A loop tyrosine stood out at this site on a cupin domain-containing protein from Eubacteriales, beside a stretch of largely hydrophobic strands. The starting design was a 68-residue helical minibinder. Every structure and binding outcome described here was computed, not measured.

Target sequence: TLWKIATGLKTPLSAFLEEPQTEYTVTGPDEANVVLGDGGKMRAYPLFAYDPVRSVETFYIEFDPECRHSSDKHDDGVEEHIFVLRGTLRLVLGDRPVEVSERQTIRFRADIPHAYQNVTRDRCEVYNTIFYPHH

Starting binder sequence: SLLEELYRMLEQARELIKQIKSPKKREFFLENLKKYEHMVKEATYFEQGIVRFNLKEFIKEIRRAVAQ

Co-folded model of the target and the binder:
Amino acid sequence: TLWKIATGLKTPLSAFLEEPQTEYTVTGPDEANVVLGDGGKMRAYPLFAYDPVRSVETFYIEFDPECRHSSDKHDDGVEEHIFVLRGTLRLVLGDRPVEVSERQTIRFRADIPHAYQNVTRDRCEVYNTIFYPHH
Amino acid sequence: SLLEELYRMLEQARELIKQIKSPKKREFFLENLKKYEHMVKEATYFEQGIVRFNLKEFIKEIRRAVAQ
Repeated sequence: TLWKIATGLKTPLSAFLEEPQTEYTVTGPDEANVVLGDGGKMRAYPLFAYDPVRSVETFYIEFDPECRHSSDKHDDGVEEHIFVLRGTLRLVLGDRPVEVSERQTIRFRADIPHAYQNVTRDRCEVYNTIFYPHH
Repeated sequence: SLLEELYRMLEQARELIKQIKSPKKREFFLENLKKYEHMVKEATYFEQGIVRFNLKEFIKEIRRAVAQ
């Protein structure tokens, strides 16, 4: 009886020992970590690293006018949620273009070829959260 | 190069994991390290920057585990 309880607590205690992390973390764009695409027209700023417990990754991304960034690589089951903070994002899913306007959010399967474009004259800014099903 | 930096970071992580006292925690971190090793091998030039950031954060987690 005690052993069964101790076994259960052992698993939560292991998680508790990992919990000395802060209760919250605030992040923002950090030039030291910027990842450039399309000759600098795309600036991706990691906000939260891949979280192996929740299998998630988070970015703030800026797309200058005329920016085009293709992703022709995919992992099975990967999904992206993009919130558009400013401007308009043109997302090409396979051959299907989708426009996502300011303050809208899109959820899409990223395990197919896709591209991010800013075909407007204004800068586009988004938050992108990437969900990984397995590793 | 960035790729060379990534491989140095993988070595750093492996050496730090050896210092973790709990065998169970060491195994957990080693399994995750294998995933990073795979990502470094497969990363495109653009992806290398993303992997670098994630490796930096992973190494911070290893250091916390070593301190426990």

That tyrosine was the target's Y50, whose backbone hydrogen-bonded to binder N54. Helix 3 of the binder supplied most of the starting interface, with F46, I50 and F53 lying against the target. Mutations below always refer to the binder, and each design was made from the running best and compared with it.

The predicted effect of K35H/F46D on binding was strongly unfavorable. K35, in helix 2, had made no lasting contact, whereas F46 had rested on the target's V35, L36 and H69. The variant could not be placed reliably. A charged aspartate on that mostly nonpolar patch was the likelier cause, though the mutations were not separated.

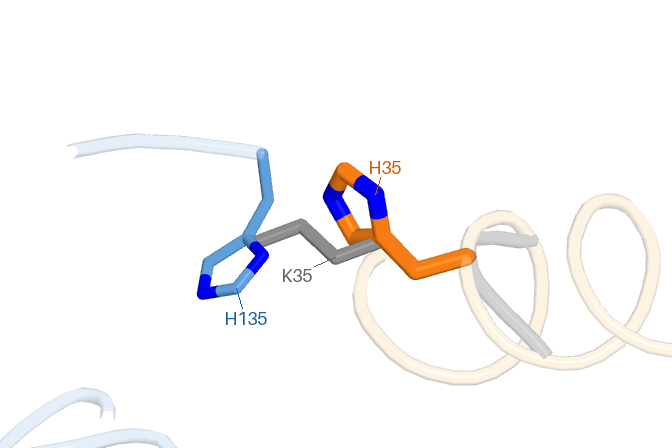
K35H laid onto the earlier design's pose near target H135, with the old side chain in gray, the new one in orange and target residues in blue. The close-ups each come from a single predicted structure, whose polar contacts are dashed; only those that persist from model to model count as bonds in the text.

With F53Q, affinity was expected to fall sharply. The ring of F53 had covered the target's N33, P46, F48 and A49, and with glutamine no trustworthy pose emerged. A flexible, polar side chain probably could not replace that broad, flat surface.

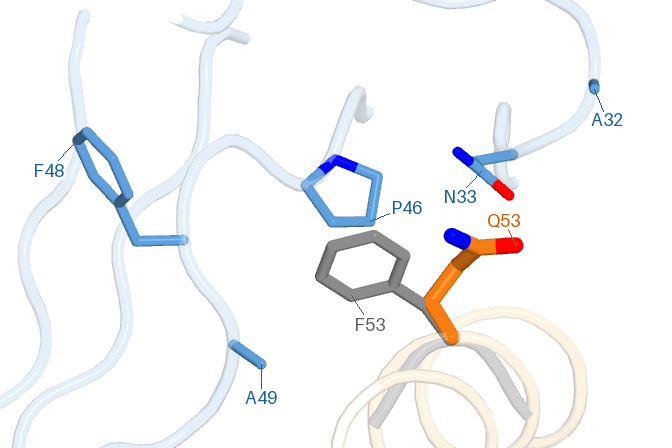
F53Q laid onto the earlier design's pose, with target N33, P46, F48 and A49.

The Y45E/F53Y design was predicted to bind far more tightly, and it became the running best. Position 45, in helix 3, had no steady contact before or after. Y53 kept a ring against the target's N33, P46 and A49, though no longer F48. The pose shifted and brought in helix 2: binder N32 and K35 met target P52, and binder Y36 met target Y50. The wider interface plausibly explained the gain, but neither mutation could be credited alone.

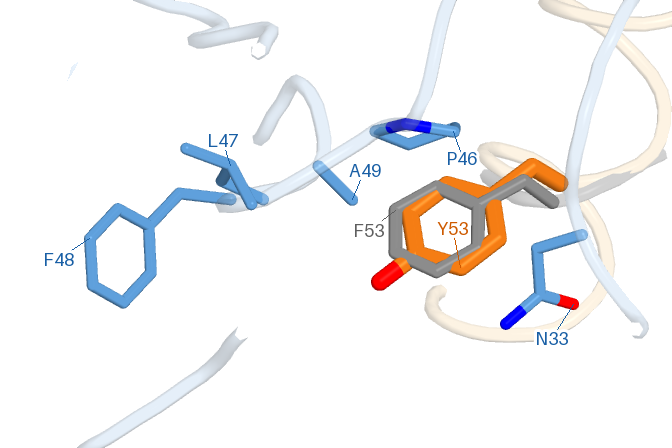
F53Y beside target N33, P46, F48 and A49.

Y36V/Y53W was expected to impair engagement severely. Y36 had lain against the target's Y50 and hydrogen-bonded to its backbone, while Y53 had covered target N33, P46 and A49. No dependable pose remained. Valine may have been too short to reach, tryptophan too bulky to fit, or both.

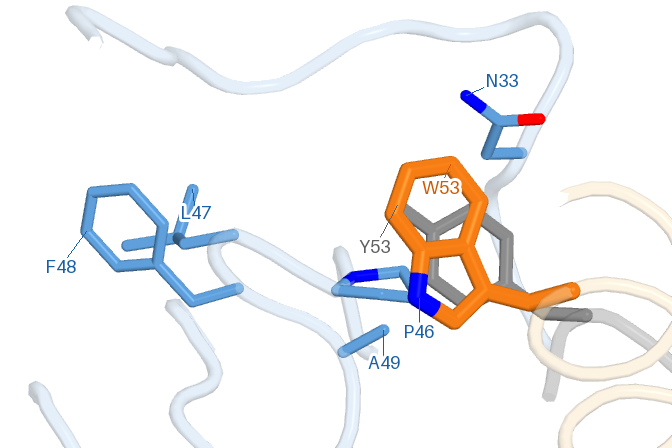
Y53W beside target N33, P46 and A49.

Much weaker binding was computed for F46L. In the running best, F46 spanned the target's V35, L36, G37, M42 and H69, and leucine retained only V35 and H69. Hydrophobicity alone was evidently not enough, and the patch seemed to need the reach and flat face of the ring.

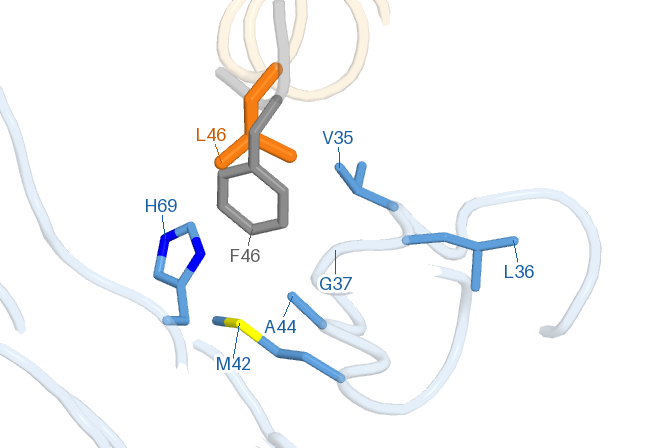
F46L among target V35, L36, G37, M42 and H69.

Against the running best, Q68M left predicted affinity about at baseline and was not kept. The binder's last residue had been free of steady contacts, and methionine only grazed target E19, presumably too lightly to matter.

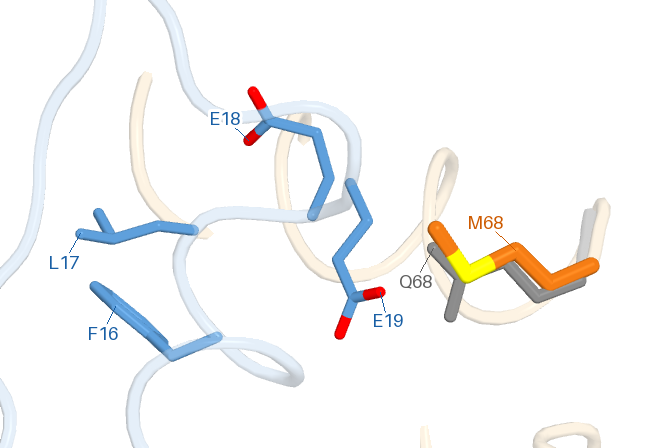
Q68M near target E18 and E19.

E57R had a strongly unfavorable modelled effect. Binder E57, in helix 3, had rested against target A49, and the arginine variant found no convincing placement. The mutation both lengthened the side chain and reversed its charge, but that small contact did not explain so large a loss.

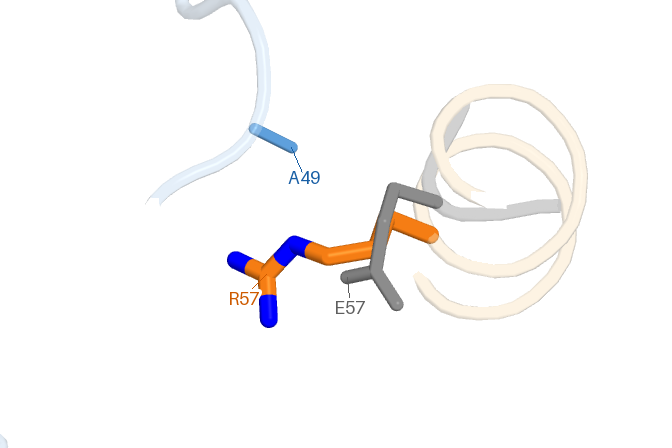
E57R beside target A49.

With R64Y/Q68T, affinity was predicted to drop steeply. Neither position, at the binder's C-terminal end, had held a steady contact. Y64 now leaned on target E19 and T68 remained free, while binder K35 lost its contact with target P52. Helix 2 may have been unsettled, although the contacts gave no clear reason why.

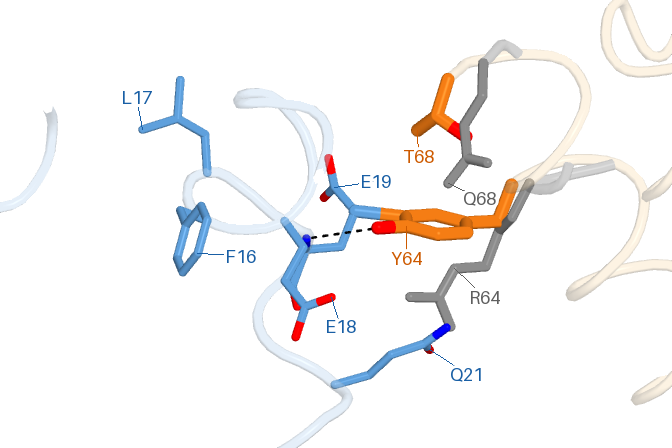
R64Y/Q68T near target E18, E19 and Q21.

The Y36M/Y53F design was expected to bind far more weakly. F53 touched the same target residues as Y53 had, N33, P46 and A49, but M36 lost both the packing and the backbone hydrogen bond with target Y50. The pose shifted, and binder K35 left target P52. This pointed to a loosened helix 2, without ruling out a role for the hydroxyl of Y53.

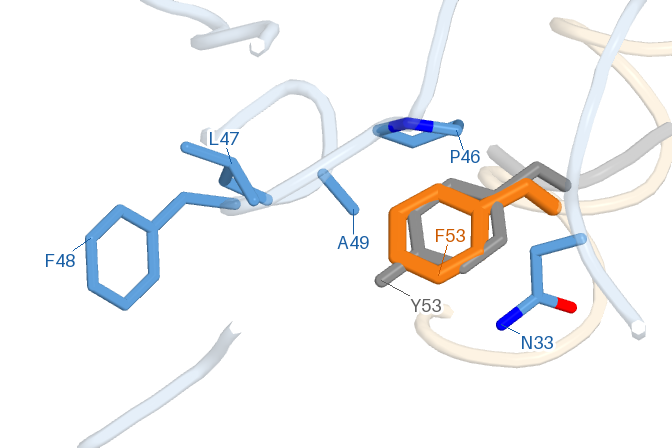
Y53F beside target N33, P46 and A49.

Engagement was predicted to suffer badly with Y36K/F46M, which could not be positioned with confidence. The design gave up the ring on target Y50 and the ring on the patch around target V35 and M42. Lysine and methionine are long but flexible, and probably made poor substitutes for rigid aromatic faces. Their separate costs were unknown.

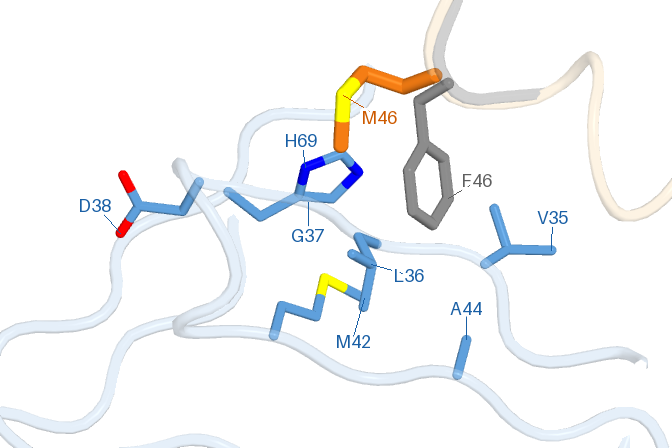
F46M laid onto the earlier design's pose, with target V35, L36, G37, M42 and H69.

Essentially unaltered binding was computed for Q12E, which was not carried forward. Position 12, in helix 1, made no steady contact as either residue, so the added charge apparently had little to act on.

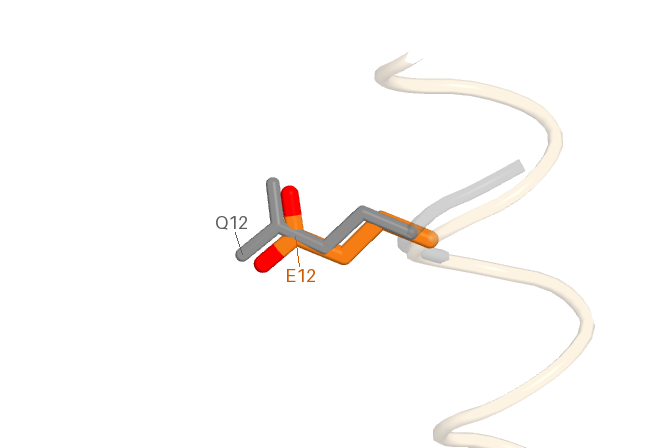
Q12E, with no target residue close enough to be drawn.

Relative to the running best, I50R greatly lowered predicted affinity. I50, in helix 3, had packed against the target's V35 and F59. Arginine still touched F59 and added a salt bridge to target E57 and a hydrogen bond to target Y132, but it lost V35. The new polar bonds probably did not repay the lost hydrophobic fit and the cost of taking a charge out of water.

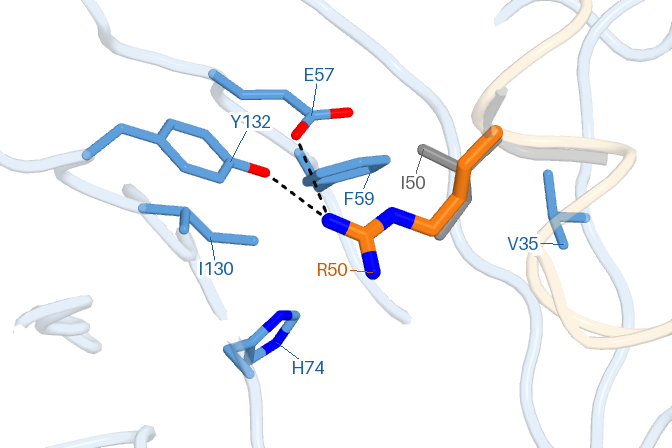
I50R among target V35, E57, F59 and Y132.

The computed effect of Y36W/F46V was strongly unfavorable, and no reliable pose was found. Valine, smaller even than leucine, was unlikely to cover the patch from target V35 to H69 as F46 had. Tryptophan kept a ring at position 36 but may have been too large beside target Y50. Either could have been responsible.

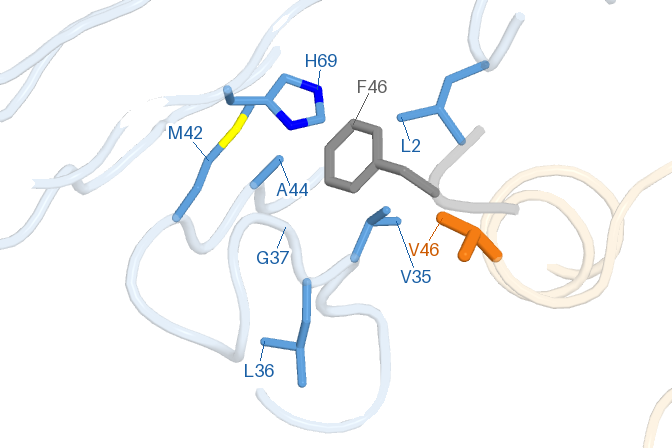
F46V among target V35, L36, G37, M42 and H69.

With K56R, affinity was expected to increase, and this design became the running best. Arginine, like the lysine before it in helix 3, only brushed target N33. The gains appeared in helix 2, where binder K35 hydrogen-bonded to the backbone of target P52 and binder H38 settled against target D75. The benefit therefore seemed indirect, by a route the contacts did not reveal.

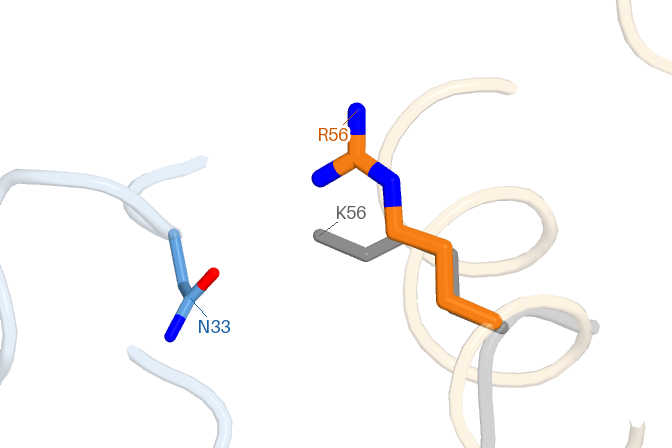
K56R beside target N33.

The N32L/Y36H design was predicted to bind about as tightly as the running best and was not adopted. L32 kept the contact with target P52 and added target V53. H36 lay against target Y50 and P52, as Y36 did by this stage, suggesting that a smaller ring could serve there. Binder M39 also reached target Y132, but binder E42 came close to the like-charged target D75, so gains and losses may have cancelled.

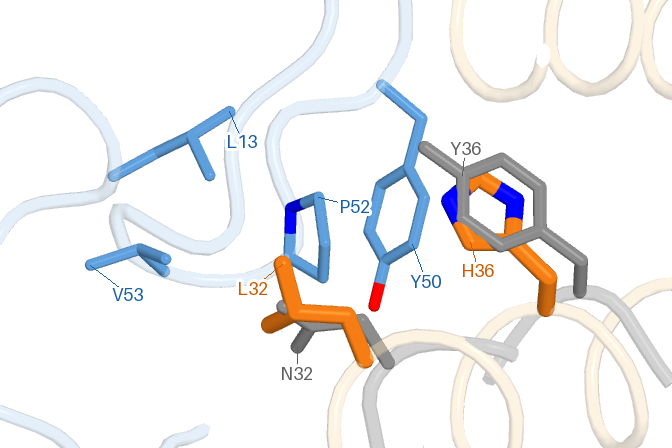
N32L/Y36H beside target Y50, P52 and V53.

E42K was predicted to enhance engagement and became the running best. The glutamate in helix 2 had made no steady contact, whereas lysine formed a salt bridge with target D75. Placing a positive charge opposite this acidic loop residue was the likely source of the gain.

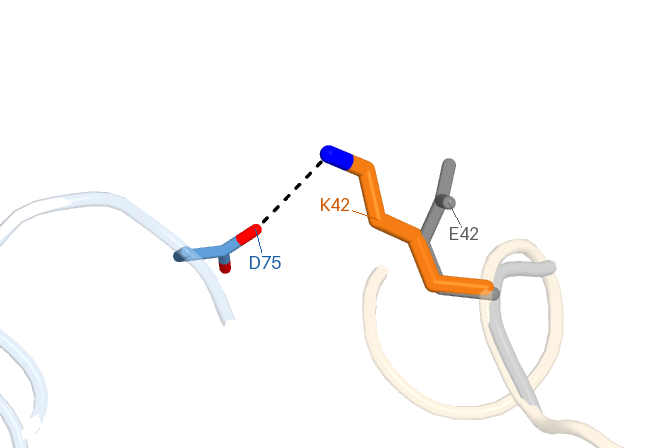
E42K beside target D75.

Far weaker binding was computed for E47M. E47, in helix 3, had lightly touched the target's S71 and H74, and methionine held no steady contact. A carboxylate may have suited those polar neighbors, but such faint contacts did not account for the size of the loss.

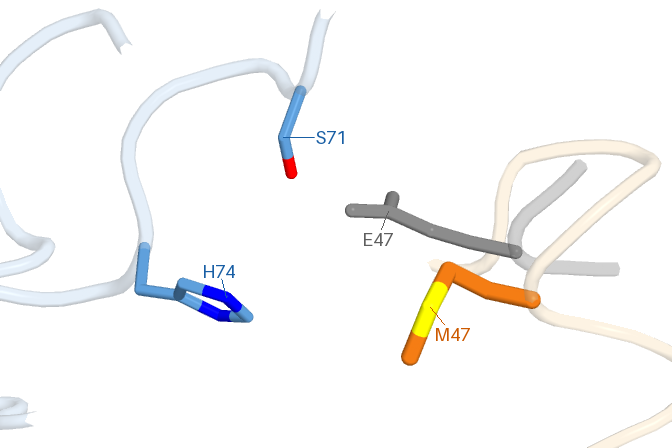
E47M near target S71 and H74.

The best design overall was the starting binder with E42K/Y45E/F53Y/K56R. It was predicted to bind far better than the start, with a confidently modelled interface spanning helices 2 and 3.

Final binder sequence: SLLEELYRMLEQARELIKQIKSPKKREFFLENLKKYEHMVKKATEFEQGIVRYNLREFIKEIRRAVAQ

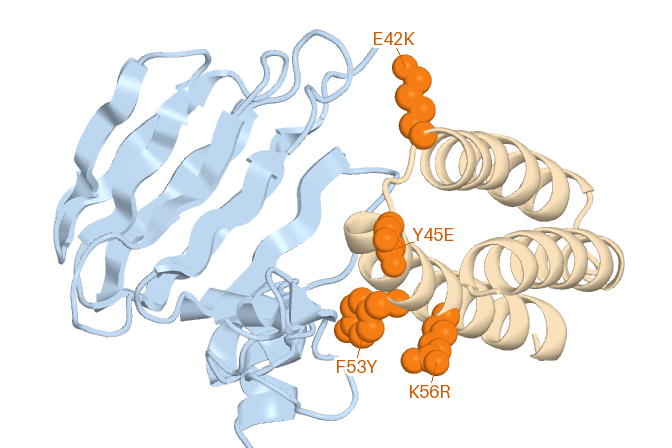
The final complex, with the target in pale blue, the binder in pale orange and the side chains that differ from the start as orange spheres.

For this target, the predictions favored a core of three helix 3 side chains: phenylalanine at 46 over target V35, L36, G37, M42 and H69, a hydrophobic isoleucine at 50 against target V35 and F59, and a six-membered ring at 53 over target N33, P46 and A49. The best design had tyrosine at 53, introduced together with E45. Binder N54 added hydrogen bonds to target E57 and the backbone of target Y50.

They also favored helix 2 lying along the target's Y50 to V53 loop, through binder F28, N32, K35, Y36 and M39. Position 36 appeared to suit tyrosine or histidine, although it was never mutated alone. Lysine at 42 was preferred opposite target D75, which binder H38 also engaged, and arginine was preferred to lysine at 56.

The predictions argued against smaller or non-aromatic residues at 46, glutamine at 53 and arginine at 50, even with its extra polar bonds. They also disfavored E47M, E57R and R64Y/Q68T, so a position with few contacts was not necessarily free to change.